Reshaping an antibody Fv against an MqsR family toxin

The target, a type II toxin-antitoxin system MqsR family toxin from Xanthomonadales, or possibly one domain of it: MVTQPPERKADADYSLTRVHELANRESVHYAGTRVQVDVANLGYGLEEICACLSSLRPTDFSHAERYTPRGPWHDVYKLAWGLPGRAPDDLYVKFRMDDDVLVIELCSFHQHR

The starting antibody Fv: VH: DVQLKQSGPGLVQPSQSLSITCTVSGFSLTNHGVHWVRQSPGKGLEWLGVIWRNGDKHYNAAFISRLTISKDNSKSQVFFKMNSLQANDTGIYYCGRSRPPSKIGYWGQGTSVTVSS VL: DIQMTQTTSSLSASLGDRVTISCRASQDISKYLNWYQQKPDGTVKLLIYYTNKLQSGVPSRFSGSGSGTDYSLTISNLEQEDIATYFCQQSYSETRTFGGGTKLEIK

Binder residues carry HC for heavy chain or LC for light chain, and unlabelled residues are the target's. Numbering runs sequentially along each chain, not by an antibody scheme. All structures and outcomes here come from computation, not from an assay.

The site centres on a loop holding E26 and S27, between helical A23 to R25 and strand residues V28 and H29. Helical L46, E47, C50 and A51 lie on one side, and loop residues L102 and V103 on the other. At the start, the heavy chain surrounds E26 and forms salt bridges with it and E47, while the light chain reaches R25, H29, D100, L102 and V103.

1. The first mutant pairs HC H58->D with HC R99->M and is predicted to boost binding. In CDR-H2, HC H58 has no stable contact, whereas the aspartate forms a salt bridge with R25, and LC E94 loses its own. In CDR-H3, methionine gives up the arginine's salt bridge with E47 but keeps the backbone hydrogen bond to E26. The new charge pair may help, though the changes are not tested separately. Both carry forward.

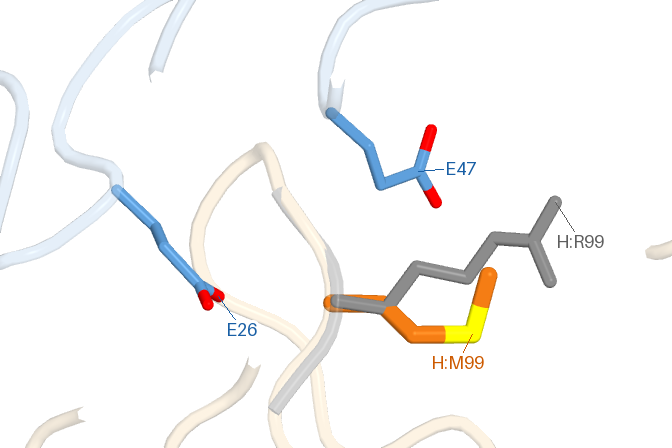
HC R99->M beside target E26 and E47, with the old side chain gray, the new one orange and target residues blue. Each close-up shows one of several predicted models, with close polar atoms joined by dashes; the text follows the consensus of the predictions, so the two can differ.

2. With HC G33->R and HC P100->S, predicted binding diminishes sharply. HC G33 only grazes E26, while HC P100 in CDR-H3 nestles among E26, L46, E47 and C50. The mutant cannot be placed reliably on the target. Arginine may crowd the glycine's spot, or serine may poorly replace the rigid, nonpolar ring. Neither change stays.

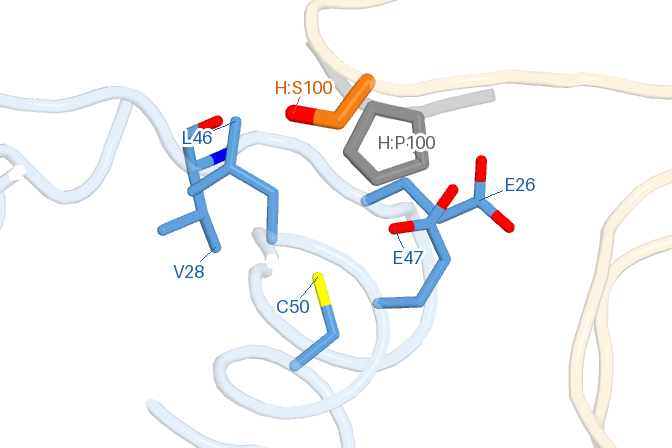
HC P100->S near E26, V28, L46, E47 and C50, with the mutant laid onto the earlier design's pose.

3. HC H32->N together with HC S98->R is predicted to diminish binding greatly, and we keep neither. The CDR-H1 histidine rests against E47, and the CDR-H3 serine hydrogen-bonds to E26. Arginine looks a natural partner for glutamate, but no dependable complex emerges. Perhaps the serine's place cannot hold so long a side chain.

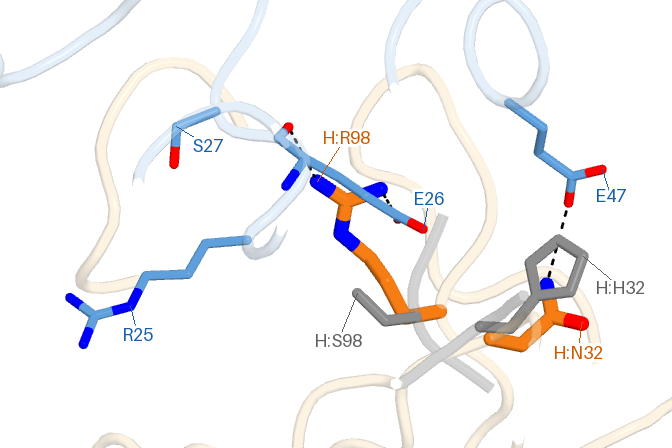
HC S98->R and HC H32->N with R25, E26, S27 and E47.

4. Combining HC D56->Y with HC S98->R also brings a steep predicted drop in binding. HC D56 in CDR-H2 only brushes N24 and R25, and the mutant's placement is uncertain. The arginine is common to this mutant and the previous one, which casts suspicion on it without clearing the tyrosine. The best design so far stands.

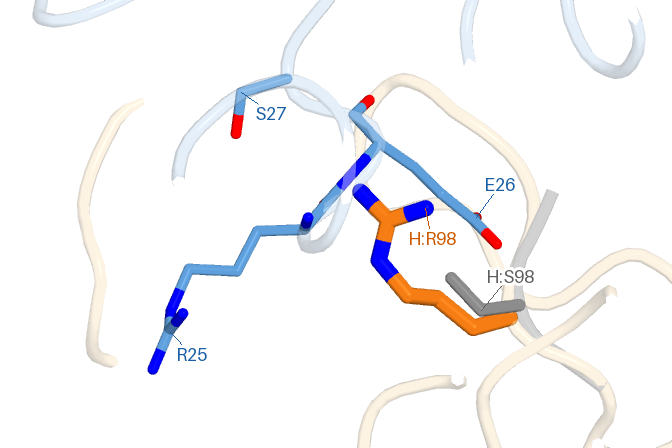
HC S98->R near R25, E26 and S27, with the mutant superimposed on the earlier design's pose.

5. HC N31->D, HC P100->S and LC Y92->F are together predicted to diminish binding severely. HC residue 31 stays at the fringe of E26. The serine hydrogen-bonds to the backbone of E26 and V28 and still touches L46, but loses the proline's contacts with E47 and C50. The salt bridge from HC R97 to E47 also goes. In CDR-L3, phenylalanine meets D100 and V101, where tyrosine only skims D100. The gains apparently cannot offset a looser hold on the helix, so we discard all three.

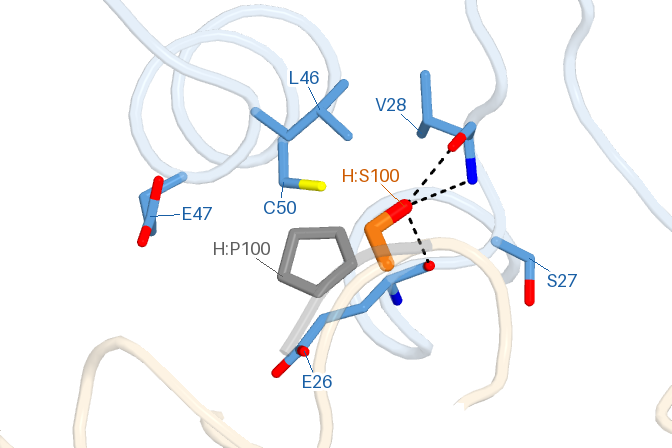
HC P100->S among E26, S27, V28, L46, E47 and C50.

6. Next come HC D58->E and HC P101->Y, which are predicted to diminish binding. The longer acid still pairs with R25. The tyrosine keeps the proline's contacts with H29 and L46 and adds a hydrogen bond to the Y30 backbone. However, HC W52 loses its packing against E26, and HC P100 against E47. The larger side chains may unseat their neighbours, and the pair is dropped.

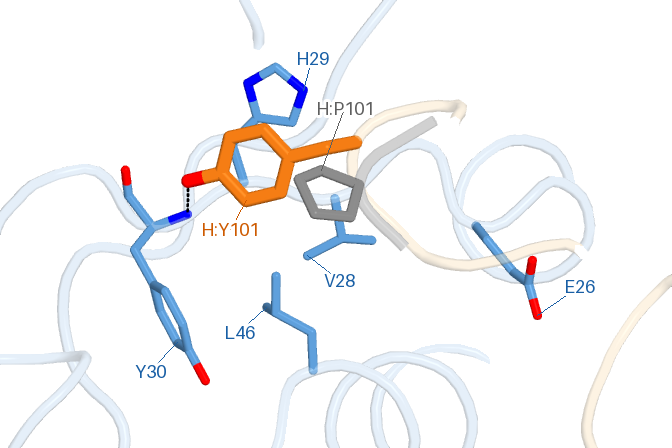
HC P101->Y with E26, V28, H29, Y30 and L46.

7. For HC P100->L with LC Y92->N, the prediction is greatly diminished binding. The LC tyrosine has little contact to lose, whereas the proline lies between E26 and the helix. Leucine is nonpolar too, yet the complex becomes uncertain, hinting that proline's shape or backbone constraint matters. We keep neither change.

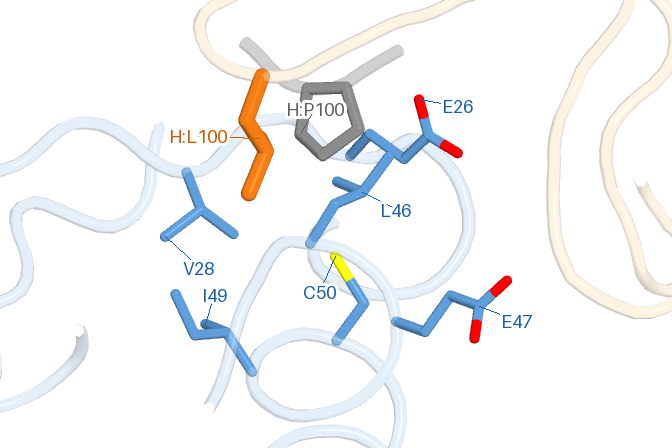
HC P100->L amid E26, V28, L46, E47, I49 and C50.

8. HC K103->P plus LC Y32->F is predicted to boost binding. Neither lysine nor proline at this CDR-H3 position holds a contact with the target, so any effect is probably indirect, perhaps a stiffer loop. In CDR-L1, the ring loses its hydroxyl and moves from H29 and V103 to V101 and V103, nonpolar neighbours that should suit phenylalanine. Either change could be responsible, and both join the best design so far.

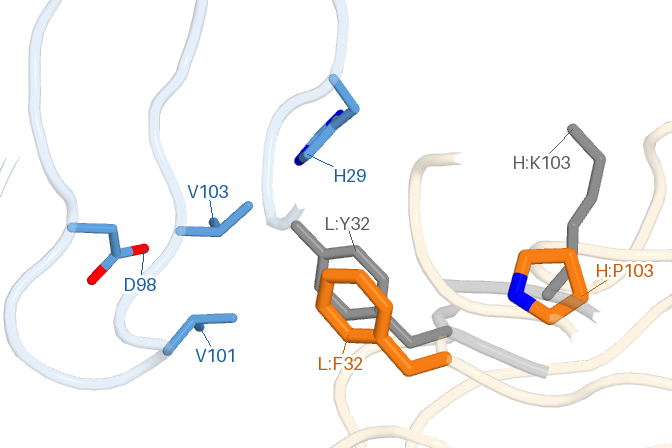
LC Y32->F and HC K103->P, shown with H29, D98, V101 and V103.

9. A predicted boost in binding follows from HC D56->T, HC G105->A and LC Y92->L. Threonine gives up a salt bridge that HC D56 has by now formed with R25, and HC residue 105 stays off the target. Leucine trades the tyrosine's V101 contact and hydrogen bond to the D100 backbone for nonpolar packing against L102. Meanwhile HC R53 leaves C50 for a salt bridge with E26, and LC F32 meets H29, though HC G33 loses a backbone hydrogen bond to E26. The benefit may lie in this wider rearrangement. All three carry forward.

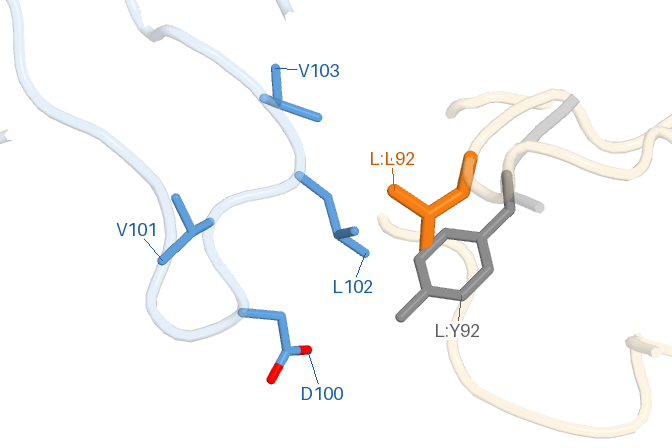
LC Y92->L beside D100, V101, L102 and V103.

10. The mutant bearing HC D58->E, HC S98->K and HC P100->V is predicted to diminish binding drastically and is set aside. These positions supply the R25 salt bridge, a hydrogen bond to E26 and the packing against the helix. No trustworthy arrangement remains to inspect, but lysine, like arginine, may be too long to replace the serine.

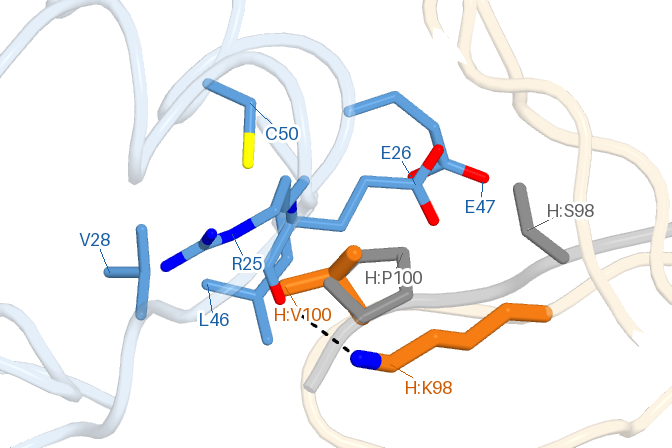
HC P100->V and HC S98->K with R25, E26, V28, L46, E47 and C50.

11. Predicted binding diminishes with HC R97->T, HC M99->S and LC L92->I. Threonine cannot replace the CDR-H3 arginine's salt bridge with E47, and serine loses the methionine's backbone hydrogen bond to E26. Isoleucine, branched nearer the backbone, no longer holds L102. New contacts from HC G33 to E26 and LC F32 to V101 seem insufficient compensation. The best design so far is unchanged.

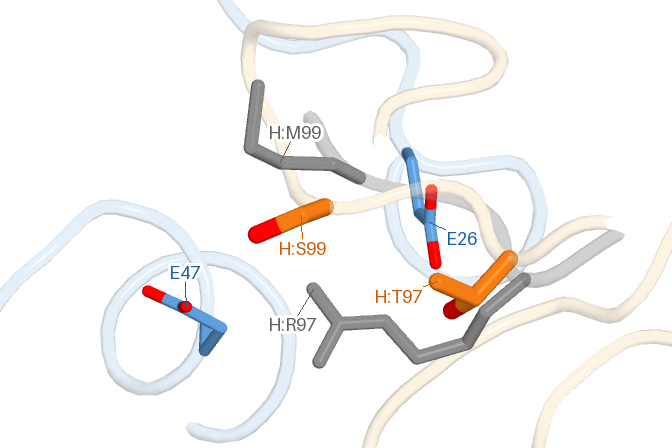
HC M99->S and HC R97->T beside E26 and E47.

12. Two serines, HC N54->S and LC Y50->S, are predicted to diminish binding. In CDR-H2, serine hydrogen-bonds to N24 through both backbone and side chain, but lacks the asparagine's packing. In CDR-L2, removing the ring ends the contact with H29. Both changes shrink the touching surface, a plausible cause, and neither is retained.

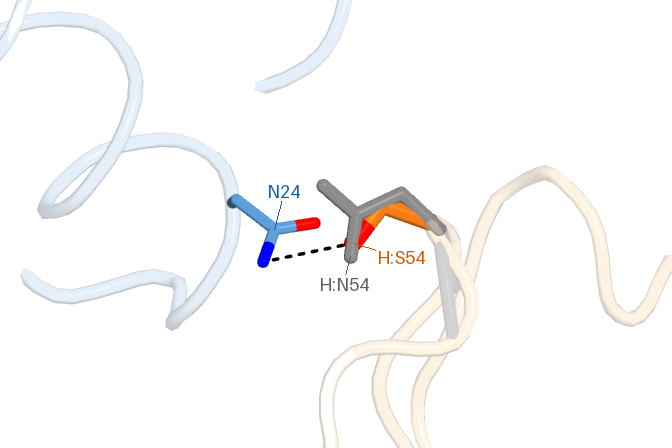
HC N54->S next to N24.

13. Making HC W52->Y and HC R53->N leads to a large predicted loss of binding. In CDR-H2, the tryptophan lies against R25 and E26, and the arginine pairs with E26. The mutant has a smaller ring, lacks that charge and finds no convincing position on the target. One or both original residues probably anchor this loop, so both stay.

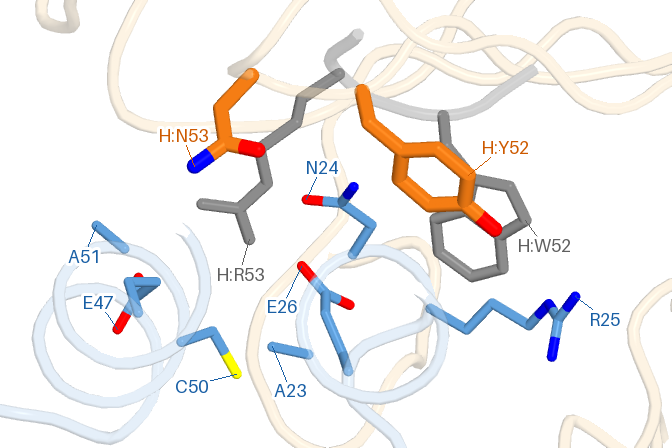
HC R53->N and HC W52->Y with A23, N24, R25, E26, E47, C50 and A51.

14. HC D58->S with LC F32->Y is predicted to diminish binding. Serine loses the salt bridge with R25, which LC E94 picks up again, and HC T56 gains a hydrogen bond to N24. The restored tyrosine touches V103 but not H29. This undoes parts of mutants 1 and 8 and suggests that the aspartate, the phenylalanine or both contribute. We retain them.

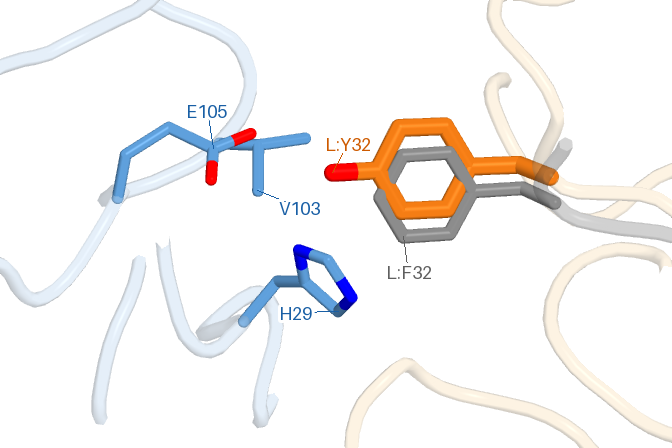
LC F32->Y near H29, V103 and E105.

15. The trio HC S98->I, LC F32->W and LC Y50->K is predicted to diminish binding. Isoleucine touches E26 but cannot hydrogen-bond through its side chain. Tryptophan hydrogen-bonds to D100 and meets L102 and V103, but both it and the lysine let go of H29. HC N31 and HC H32 gain hydrogen bonds to E47 and E26, respectively, while HC R97 and HC R53 lose their salt bridges there. That looks a poor exchange, and the mutant is dropped.

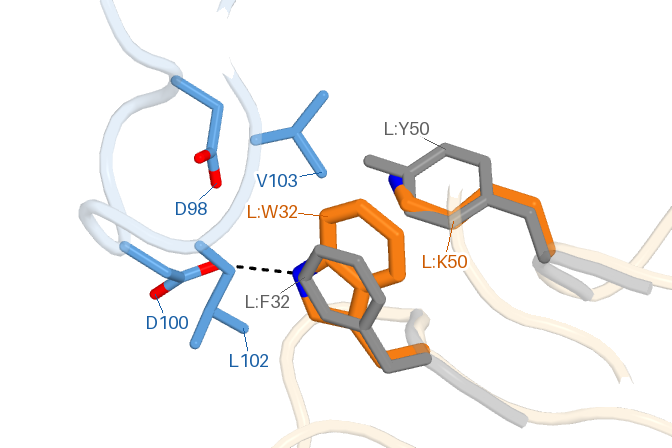
LC F32->W and LC Y50->K with D98, D100, L102 and V103, the old binder laid onto the new pose.

16. With HC P100->F, HC S102->I and LC Y50->W, binding is predicted to diminish steeply. All three add bulk: at the proline's seat against the helix, at a serine just grazing E26, and at the ring against H29. Crowding is plausible, but the complex is too uncertain to show it. None carries forward.

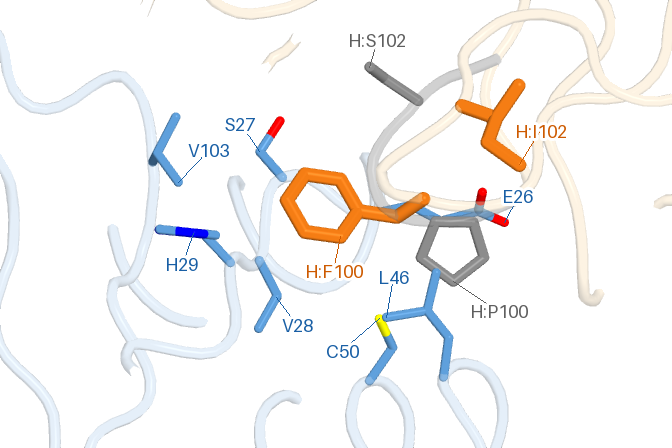
HC P100->F and HC S102->I among E26, S27, V28, H29, L46, C50 and V103.

17. HC P100->V paired with LC F32->L is predicted to diminish binding heavily. Valine keeps E26 and L46 and adds V28, but loses E47 and C50, as serine does in mutant 5. Leucine loses H29 and scarcely reaches V103, and LC L92 slips off L102. Nonpolar character alone seems insufficient without the right shape, so we keep neither.

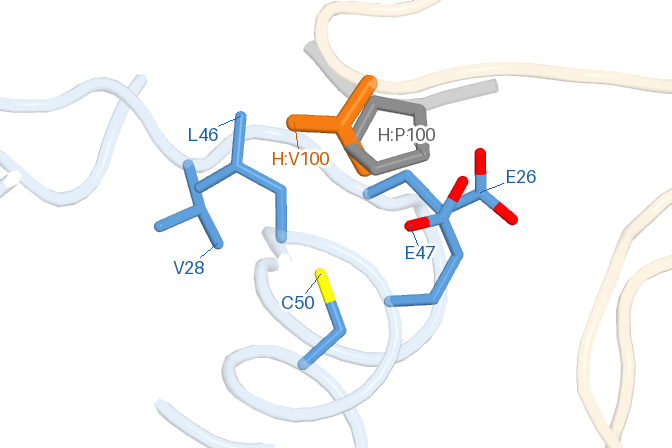
HC P100->V with E26, V28, L46, E47 and C50.

The best design overall is mutant 9, with a confidently modelled interface and far stronger predicted binding than the start. It carries HC D56->T, HC H58->D, HC R99->M, HC K103->P, HC G105->A, LC Y32->F and LC Y92->L.

Its sequence: VH: DVQLKQSGPGLVQPSQSLSITCTVSGFSLTNHGVHWVRQSPGKGLEWLGVIWRNGTKDYNAAFISRLTISKDNSKSQVFFKMNSLQANDTGIYYCGRSMPPSPIAYWGQGTSVTVSS VL: DIQMTQTTSSLSASLGDRVTISCRASQDISKFLNWYQQKPDGTVKLLIYYTNKLQSGVPSRFSGSGSGTDYSLTISNLEQEDIATYFCQQSLSETRTFGGGTKLEIK

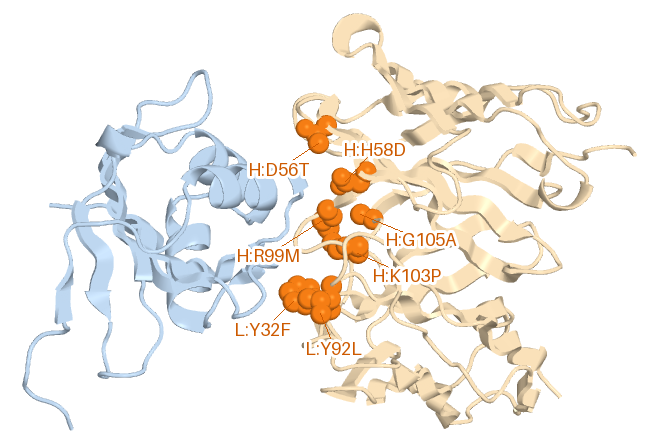
The whole final complex, with the target pale blue, the binder pale orange and side chains that differ from the start as orange spheres.

So what does this target want? Since changes always come in groups, each preference is an inference. The predictions favor surrounding E26 with a positive charge at HC R53, a broad ring at HC W52, a small hydrogen-bond donor at HC S98 and the backbone of HC M99. They favor aspartate at HC 58 opposite R25, arginine at HC 97 opposite E47, and asparagine at HC 54 against N24. The most consistent preference is for proline at HC 100, fitted against E26, L46, E47 and C50: every mutant replacing it fares far worse.

Around H29, L102 and V103, the predictions favor close packing from HC P101, medium-sized aromatic rings at LC F32 and LC Y50, and leucine at LC 92. They argue against long basic side chains at HC 98, extra bulk at the tip of CDR-H3, and new hydrogen bonds bought at the cost of existing packing and salt bridges.